The binder in this study, an 81-residue minibinder, covers a mostly helical patch on a VapC9 PIN-like domain-containing protein from a Candidatus Bathyarchaeota archaeon. The patch mixes hydrophobic and charged side chains and includes a short loop.

Target sequence: MALRILLDSSILIASLRLGMDPFKEIEDLILRRVDFTVTRSTLEELERLKGRGKGSSRISSLVLELLKEKRCRIISDEDYKAEKIPVDEILLRTARRDRMAIATMDESLRREARRLRIPVISMRGNRFYCDPPDPELWDIP

Starting binder: DEEEENDNMTEEEREESDRALELFMGEDDEELTEEDLVGIARVALRFLKKNPKSSSRKATKFRAILLVLLKNSKIRREVLQ

Predicted complex (target, then binder):
Amino acid sequence: MALRILLDSSILIASLRLGMDPFKEIEDLILRRVDFTVTRSTLEELERLKGRGKGSSRISSLVLELLKEKRCRIISDEDYKAEKIPVDEILLRTARRDRMAIATMDESLRREARRLRIPVISMRGNRFYCDPPDPELWDIP
Amino acid sequence: DEEEENDNMTEEEREESDRALELFMGEDDEELTEEDLVGIARVALRFLKKNPKSSSRKATKFRAILLVLLKNSKIRREVLQ
């Protein structure tokens, strides 16, 4: 079955600024079929950034259009709406609920995901990497 | 891809491409005019026409930029006429 990957806005923004296709980079890194997902809360965050400033609006627009172009699936986070929880916490809970990896550039989110045994895909410099390093050994479906 | 791009592009064209990318994706907060956006879209199209199979960082950026810019009908008409 396909490995499901929950995308954080930070890795998408950073990838585009470097001219990297994050979908291709992750597919090359993980030698299984992958399904890319995003929460509604992450989309709402990107829409807010789109409305703020001219520079951040342009990058957020690129991310939103790329997500549409790649037909990234939207994962329900309705379970968490009534609690006013931060987007990062929604990502952690969604990834645990649905047994997904998280792709993020946010170091604090990466550390918390790993503490919860959620696998992470991240980027250092201009290279994507897995944490833990061997995705074929990850304890997710 | 990058080596083929260098062979296909003059130094003037490479500088033009770099300026367009910095203008659109740079940290500058200044609002871009419609004329600026049309110019950026034209540079992106010329780059991709000369490098249609490229998967370079520049090509990746220009394809993403065109996804956004060509959704604006004014820009699309100006660029594609």

On the target, Ile59 and Leu62 lie between positively charged Lys54 and Arg58 and negatively charged Glu65 and Glu69, with the loop from Gly19 to Asp21 nearby. The binder meets this surface with its second helix, the loop that follows, and its fourth helix.

All structures and outcomes here are computed predictions, not laboratory measurements. Each round mutates the current lead, the best design so far.

## Round 1

Q: What does R57Y + V68Q do to the starting design?

A: It is predicted to destabilize the complex. Binder Arg57 rests on target Gly19, whereas Tyr57 hydrogen-bonds to the target's Met20 backbone and lies against Met20, Asp21, Pro22 and Leu66. Binder Val68 fits against target Ser61, Leu62 and Glu65, but polar Gln68 only grazes that helix. The binder shifts and loses hydrogen bonds to target Arg58 and Arg17, which may outweigh the new contacts.

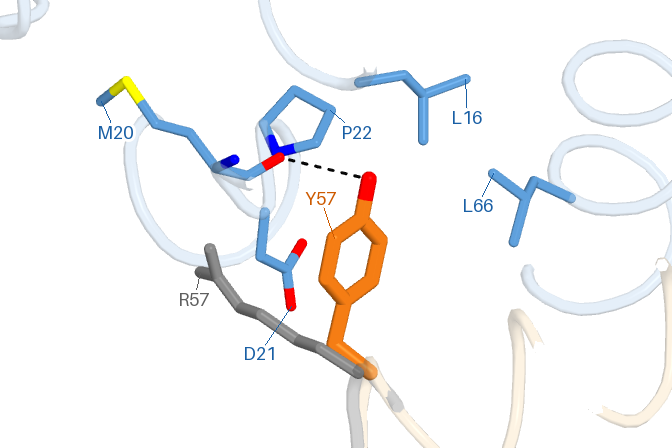
R57Y with the old binder laid onto the new pose, showing the old side chain in gray, the new one in orange, and target residues including Met20, Asp21, Pro22 and Leu66 in blue. Throughout, dashed lines are the polar contacts of just the one model drawn; the text goes by what most predictions agree on, which may be fewer bonds.

## Round 2

Q: How does E30L + L32Q fare in the binder's loop?

A: This is a predicted loss. Leu30, like the glutamate it replaces, hardly reaches the target, and Gln32 keeps the leucine's contact with target Arg58. A backbone hydrogen bond to that arginine passes from binder Leu23 to Gly26. These small changes offer no clear explanation.

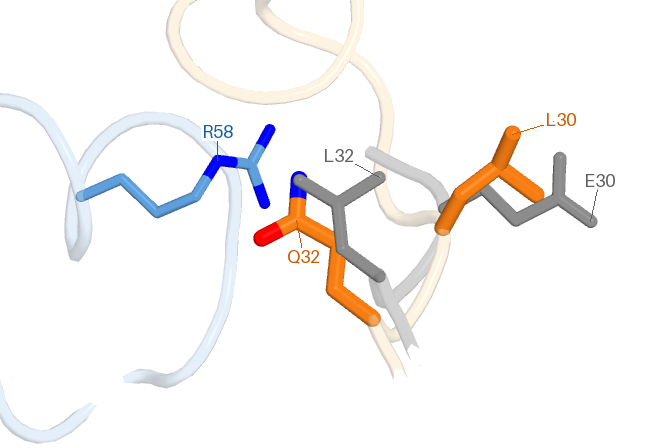
E30L + L32Q beside target Arg58.

## Round 3

Q: What happens with E31F + T60L?

A: The pair is predicted to destabilize the complex. Binder Leu60 keeps the threonine's contact with target Gly19 and adds Asp21, but Phe31 gives up the glutamate's contact with target Lys54. Removing a negative charge beside that lysine may be part of the cost.

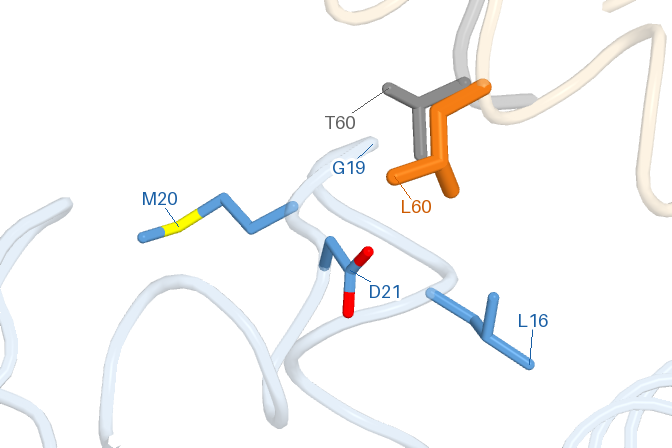
T60L with target Leu16, Gly19, Met20 and Asp21.

## Round 4

Q: What comes of F24L + K71R?

A: A large predicted loss follows. In the current lead, Phe24 lies against target Arg58 and hydrogen-bonds to it through the backbone, while Lys71 forms a salt bridge with target Glu65. The variant cannot be placed reliably, so it is unclear which of these chemically mild swaps matters.

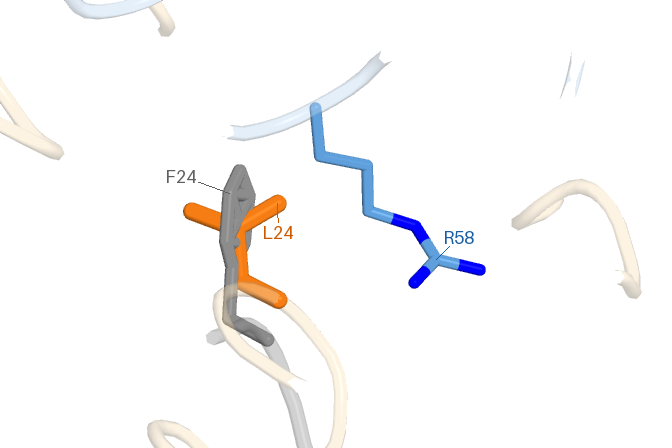
F24L beside target Arg58.

## Round 5

Q: How does the complex respond to E27S + K61R?

A: It is predicted to be strongly destabilized. Binder Lys61 hydrogen-bonds to the target's Arg17 backbone and touches Leu18 and Gly19. Arg61 bonds to the backbones of both Arg17 and Leu18, while binder position 27 stays on the fringe. The contacts do not account for so large a drop.

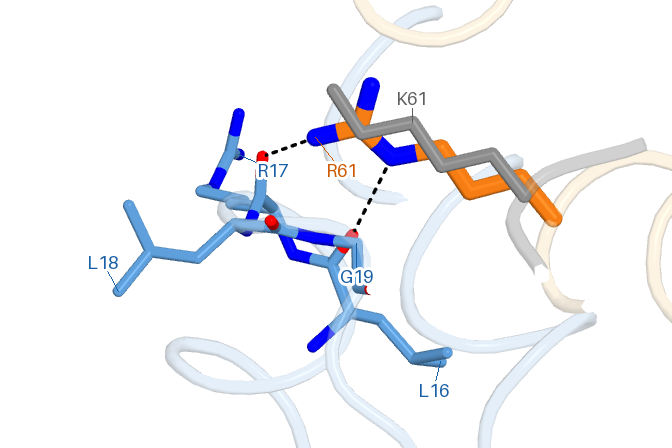
K61R with target Leu16, Arg17, Leu18 and Gly19.

## Round 6

Q: Where does F24Y + T60S leave the design?

A: It brings a predicted loss. Binder Tyr24 preserves the phenylalanine's hold on target Arg58 and also reaches Leu62. Binder Ser60, lacking threonine's methyl group, nearly loses touch with target Gly19, which could offset the added packing.

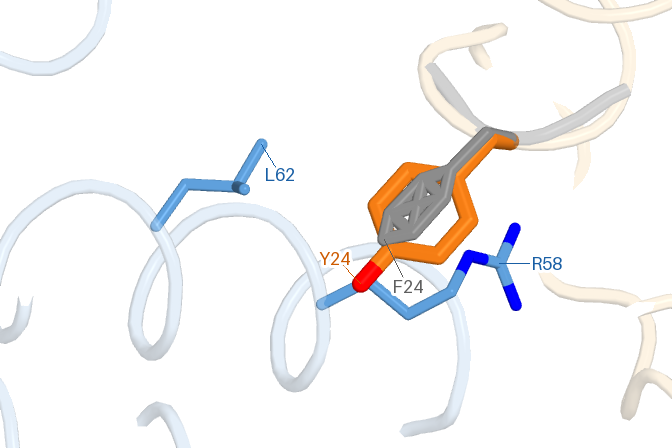
F24Y with target Arg58 and Leu62.

## Round 7

Q: What about K61M + V68N, both on the binder's fourth helix?

A: Together they are predicted to destabilize the complex severely. Met61 cannot make the lysine's hydrogen bond to the target's Arg17 backbone, and Asn68 trades valine's packing for a glancing contact with target Ser61. Binder Thr60 and Leu67 also lose contacts, suggesting that much of the helix sits less snugly.

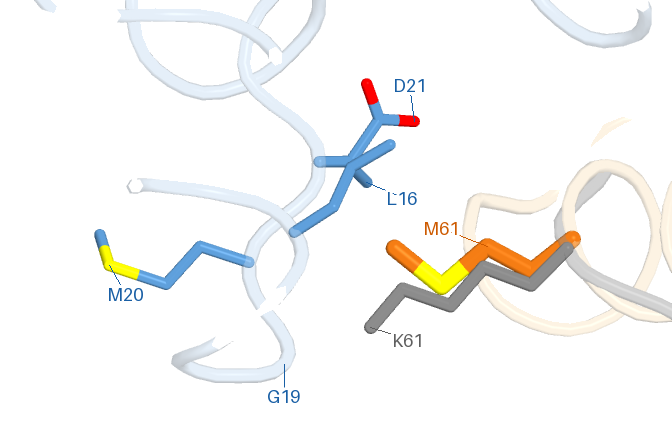
K61M with target Leu16, Gly19, Met20 and Asp21, the old binder laid onto the new pose.

## Round 8

Q: What is the effect of M25F + D28T?

A: Predicted stability is about unchanged, so the starting design remains the current lead. Binder Phe25 keeps the methionine's contact with target Ile59 and adds Leu62 and a backbone hydrogen bond to Arg17. Binder position 28 stays peripheral. There seems to be room for a ring at position 25, without an evident reward.

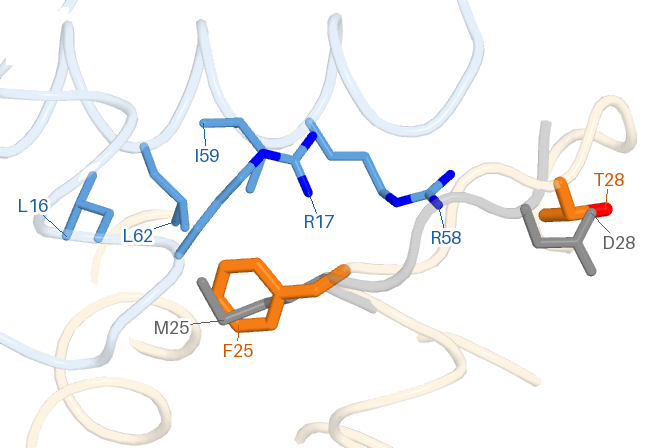
M25F + D28T with target Arg17, Arg58, Ile59 and Leu62.

## Round 9

Q: How does E31D + A64L compare with the current lead?

A: The result is a predicted loss. Binder Asp31 still meets target Lys54. Where Ala64 scarcely reaches the target, Leu64 presses against its Leu16, Glu65 and Leu66, but binder Thr60, Lys61 and Leu67 each give up packing. The bulkier side chain may prop its neighbors away from the surface.

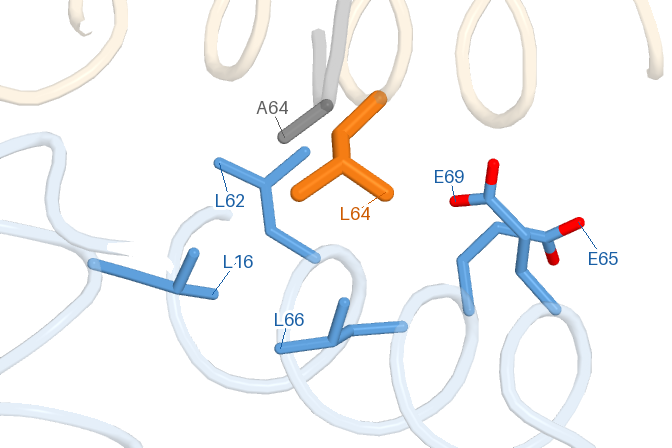
A64L with target Leu16, Leu62, Glu65, Leu66 and Glu69.

## Round 10

Q: What does F24Y + R76K bring?

A: It is predicted to stabilize the complex, and this variant becomes the current lead. Binder Tyr24 again adds target Leu62 to its hold on Arg58, while position 76, on the binder's fifth helix, has no lasting target contact before or after. The tyrosine's wider reach is a plausible reason, which would implicate T60S in round 6, but none of these mutations is tested alone.

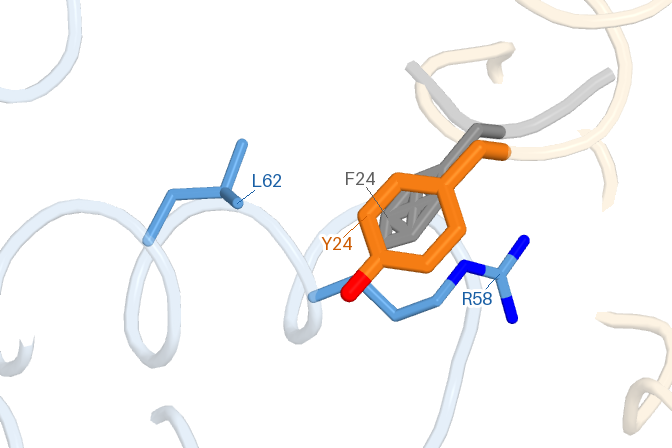
F24Y next to target Arg58 and Leu62.

## Round 11

Q: How does the current lead take Y24E + G26L?

A: The predicted loss is large, and no dependable binding arrangement emerges. Glu24 removes the binder ring that covers target Arg58 and Leu62. Binder Gly26 has no steady target contact, but replacing a glycine could restrict the loop's shape, so either mutation may contribute.

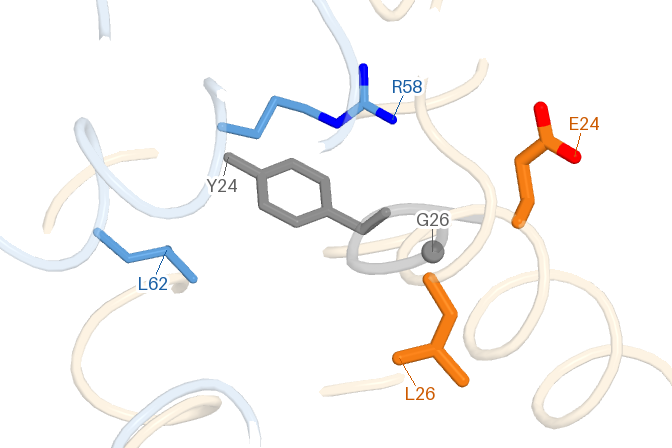
Y24E + G26L with target Arg58 and Leu62, the variant laid onto the earlier design's pose.

## Round 12

Q: What follows from Y24R + V68L?

A: This pair is predicted to destabilize the complex greatly. The variant has no trustworthy placement, so explanations are tentative. Binder Arg24 would put a positive charge where tyrosine meets target Arg58, and Leu68 may fit poorly in valine's spot against target Ser61, Leu62 and Glu65.

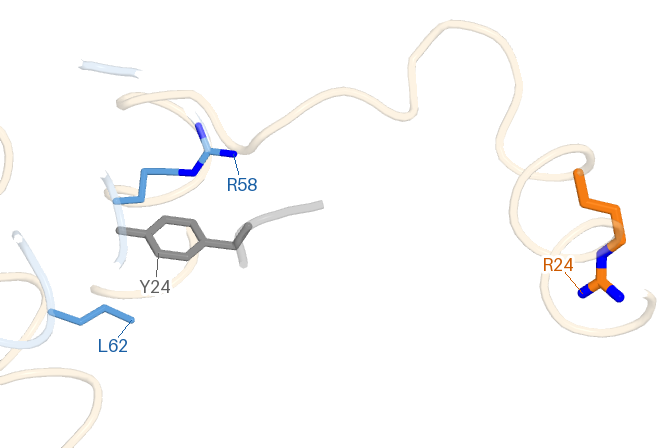
Y24R with target Arg58 and Leu62, the variant laid onto the earlier design's pose.

## Round 13

Q: How does M25F + R57K turn out?

A: The prediction is essentially neutral, and neither mutation is kept. Binder Phe25 covers target Ile59 and Leu62, as methionine does in the current lead, and adds packing and a backbone hydrogen bond at Arg17. Binder Lys57 preserves the arginine's charge and its contact with target Gly19.

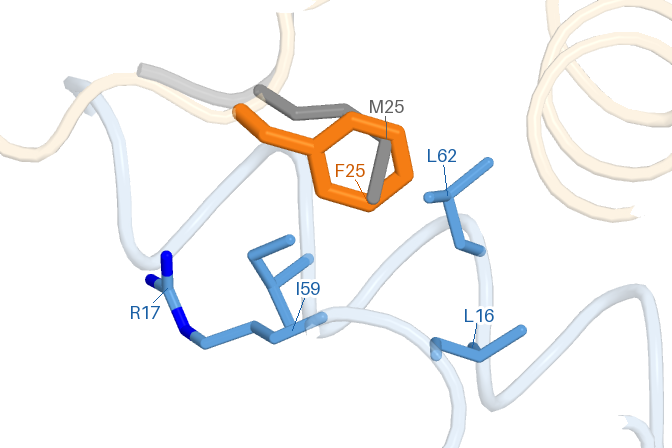
M25F with target Leu16, Arg17, Ile59 and Leu62.

## Round 14

Q: What is the verdict on M25Y + L32D?

A: There is no clear predicted gain or loss, so the current lead stays. Binder Tyr25 retains target Ile59 and Leu62, adding Leu16 and a backbone hydrogen bond to Arg17. Binder Asp32 replaces leucine's packing on target Arg58 with a salt bridge, while binder Asp29 slips off target Lys54. These changes may cancel out.

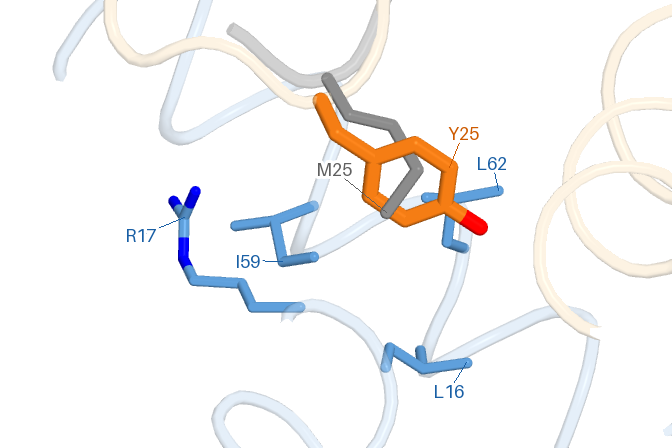
M25Y with target Leu16, Arg17, Ile59 and Leu62.

## Round 15

Q: What does L32M + R57N do?

A: It produces a large predicted loss. Binder position 32 still rests on target Arg58, and position 57 on target Gly19, so the contacts leave this unexplained. Losing the positive charge at 57 is one possibility, consistent with the tyrosine and lysine variants.

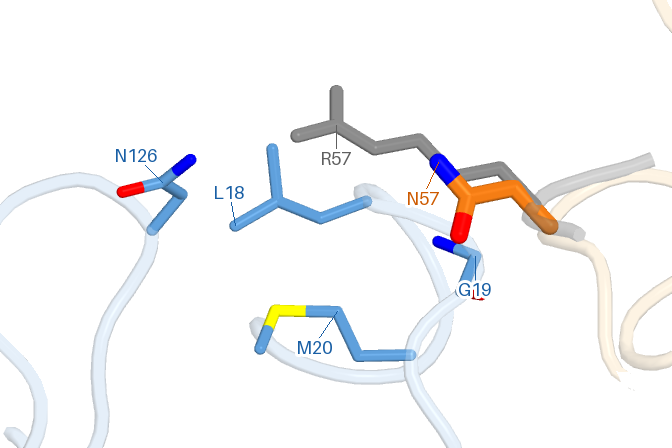
R57N with target Leu18, Gly19, Met20 and Asn126.

## Round 16

Q: How does Y24E + T60Y perform?

A: It is predicted to destabilize the complex. Binder Glu24 forms a salt bridge with target Arg58 but surrenders the ring's packing on Arg58 and Leu62. Binder Tyr60 covers the target loop as threonine does and extends to target Leu16 and Leu66. The added contacts may not repay the loss of the ring at 24.

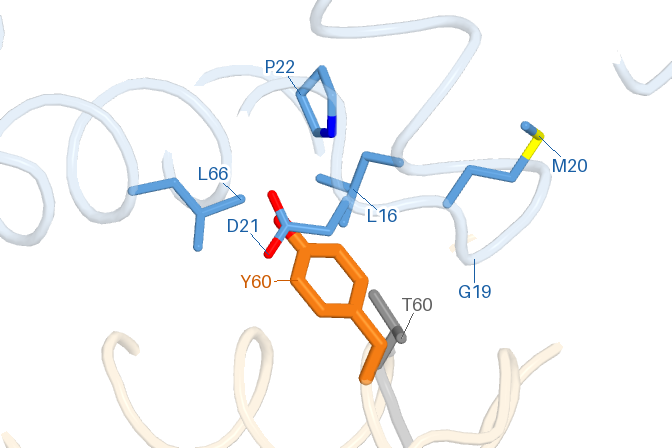
T60Y with target Leu16, Gly19, Met20, Asp21 and Leu66.

## Round 17

Q: What results from E30D + R57K?

A: Predicted stability holds about level, and the current lead is retained. Binder Asp30 makes a backbone hydrogen bond to target Arg58, which Glu30 only brushes, and Lys57 takes over the contact with target Gly19. Both mutations conserve charge, perhaps explaining the flat response.

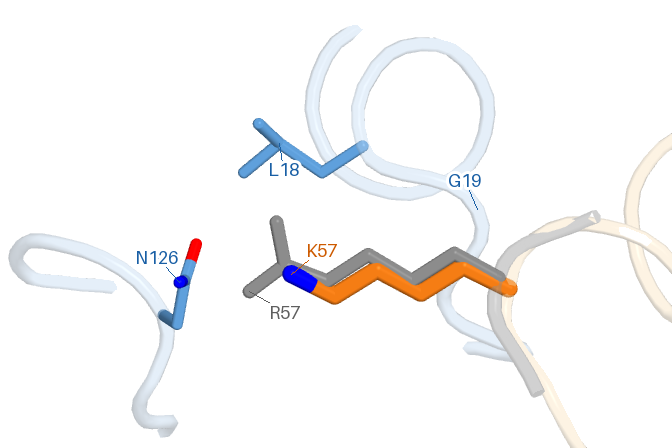
R57K with target Leu18, Gly19 and Asn126.

## Round 18

Q: Where does Y24E + D29E land?

A: It is a large predicted loss. Binder Glu24 again exchanges aromatic packing for a salt bridge with target Arg58. Binder Asp29 rests on target Lys54, whereas the longer Glu29 hydrogen-bonds to the target's Gly55 backbone. Polar groups must shed water to pair up, so these bonds may be worth less than the packing they replace.

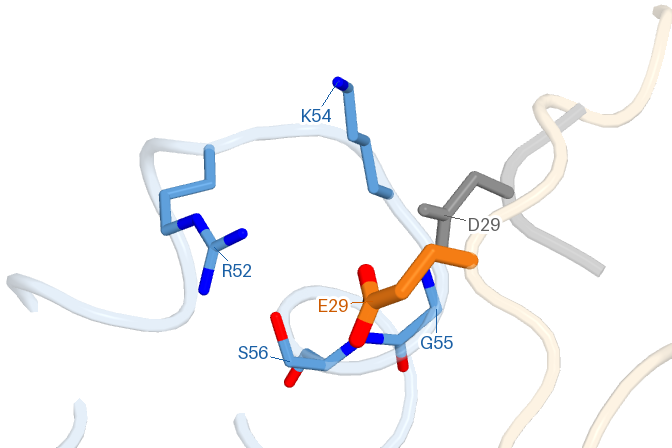
D29E with target Arg52, Lys54, Gly55 and Ser56.

## Round 19

Q: What happens with E2P + N8V, near the binder's N-terminus?

A: The pair gives a predicted gain and is carried forward. Position 2 lies in the binder's first helix and position 8 in a loop, and neither holds a target contact before or after. The mutations may act through the binder's own fold, but the contacts supply no explanation.

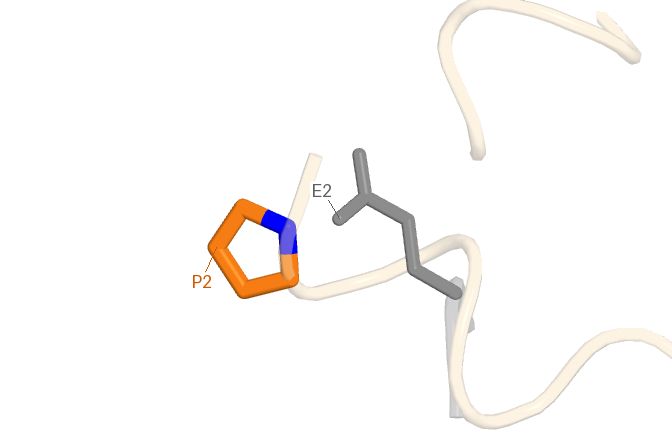
E2P with the old binder laid onto the new pose and no target residue near enough to draw.

## The resulting design

The best design carries E2P + N8V + F24Y + R76K, a large predicted gain over the start.

Final binder: DPEEENDVMTEEEREESDRALELYMGEDDEELTEEDLVGIARVALRFLKKNPKSSSRKATKFRAILLVLLKNSKIKREVLQ

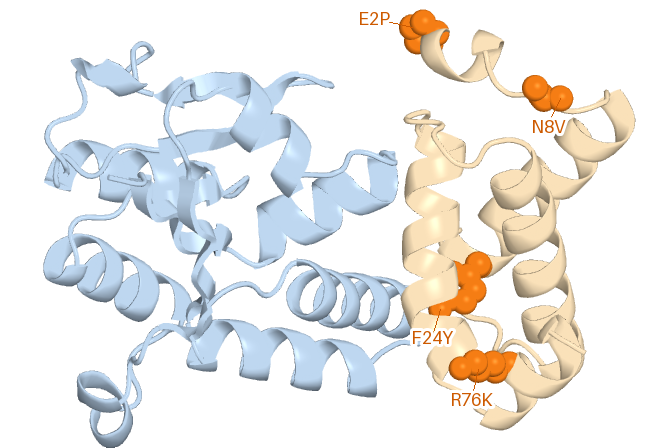
The whole final complex, with the target in pale blue, the binder in pale orange and the side chains that differ from the start as orange spheres.

## What this target wants

The predictions favor an aromatic residue at binder position 24, with tyrosine spanning target Arg58 and Leu62 in the best design. Next door, position 25 covers target Ile59 and Leu62 and appears to accept methionine, phenylalanine or tyrosine. In the binder's loop, Glu31 meets target Lys54, while Leu32 and the Glu30 backbone engage target Arg58.

Along the binder's fourth helix, the favored pattern is arginine or lysine at 57, threonine at 60 and lysine at 61, all against the target loop around Gly19. Binder Ala64 stays small, hydrophobic Ile65, Leu67 and Val68 lie along the target helix from Ser61 to Glu69, and binder Lys71 pairs with target Glu65.

Because the mutations come in pairs, rules for single positions remain inferences. Still, the predictions argue against removing the ring at binder position 24, even for a salt bridge, and against dropping the charge at 57, adding bulk at 60 or 64, or replacing Lys61 or Val68. They favor preserving this fit over simply collecting more contacts.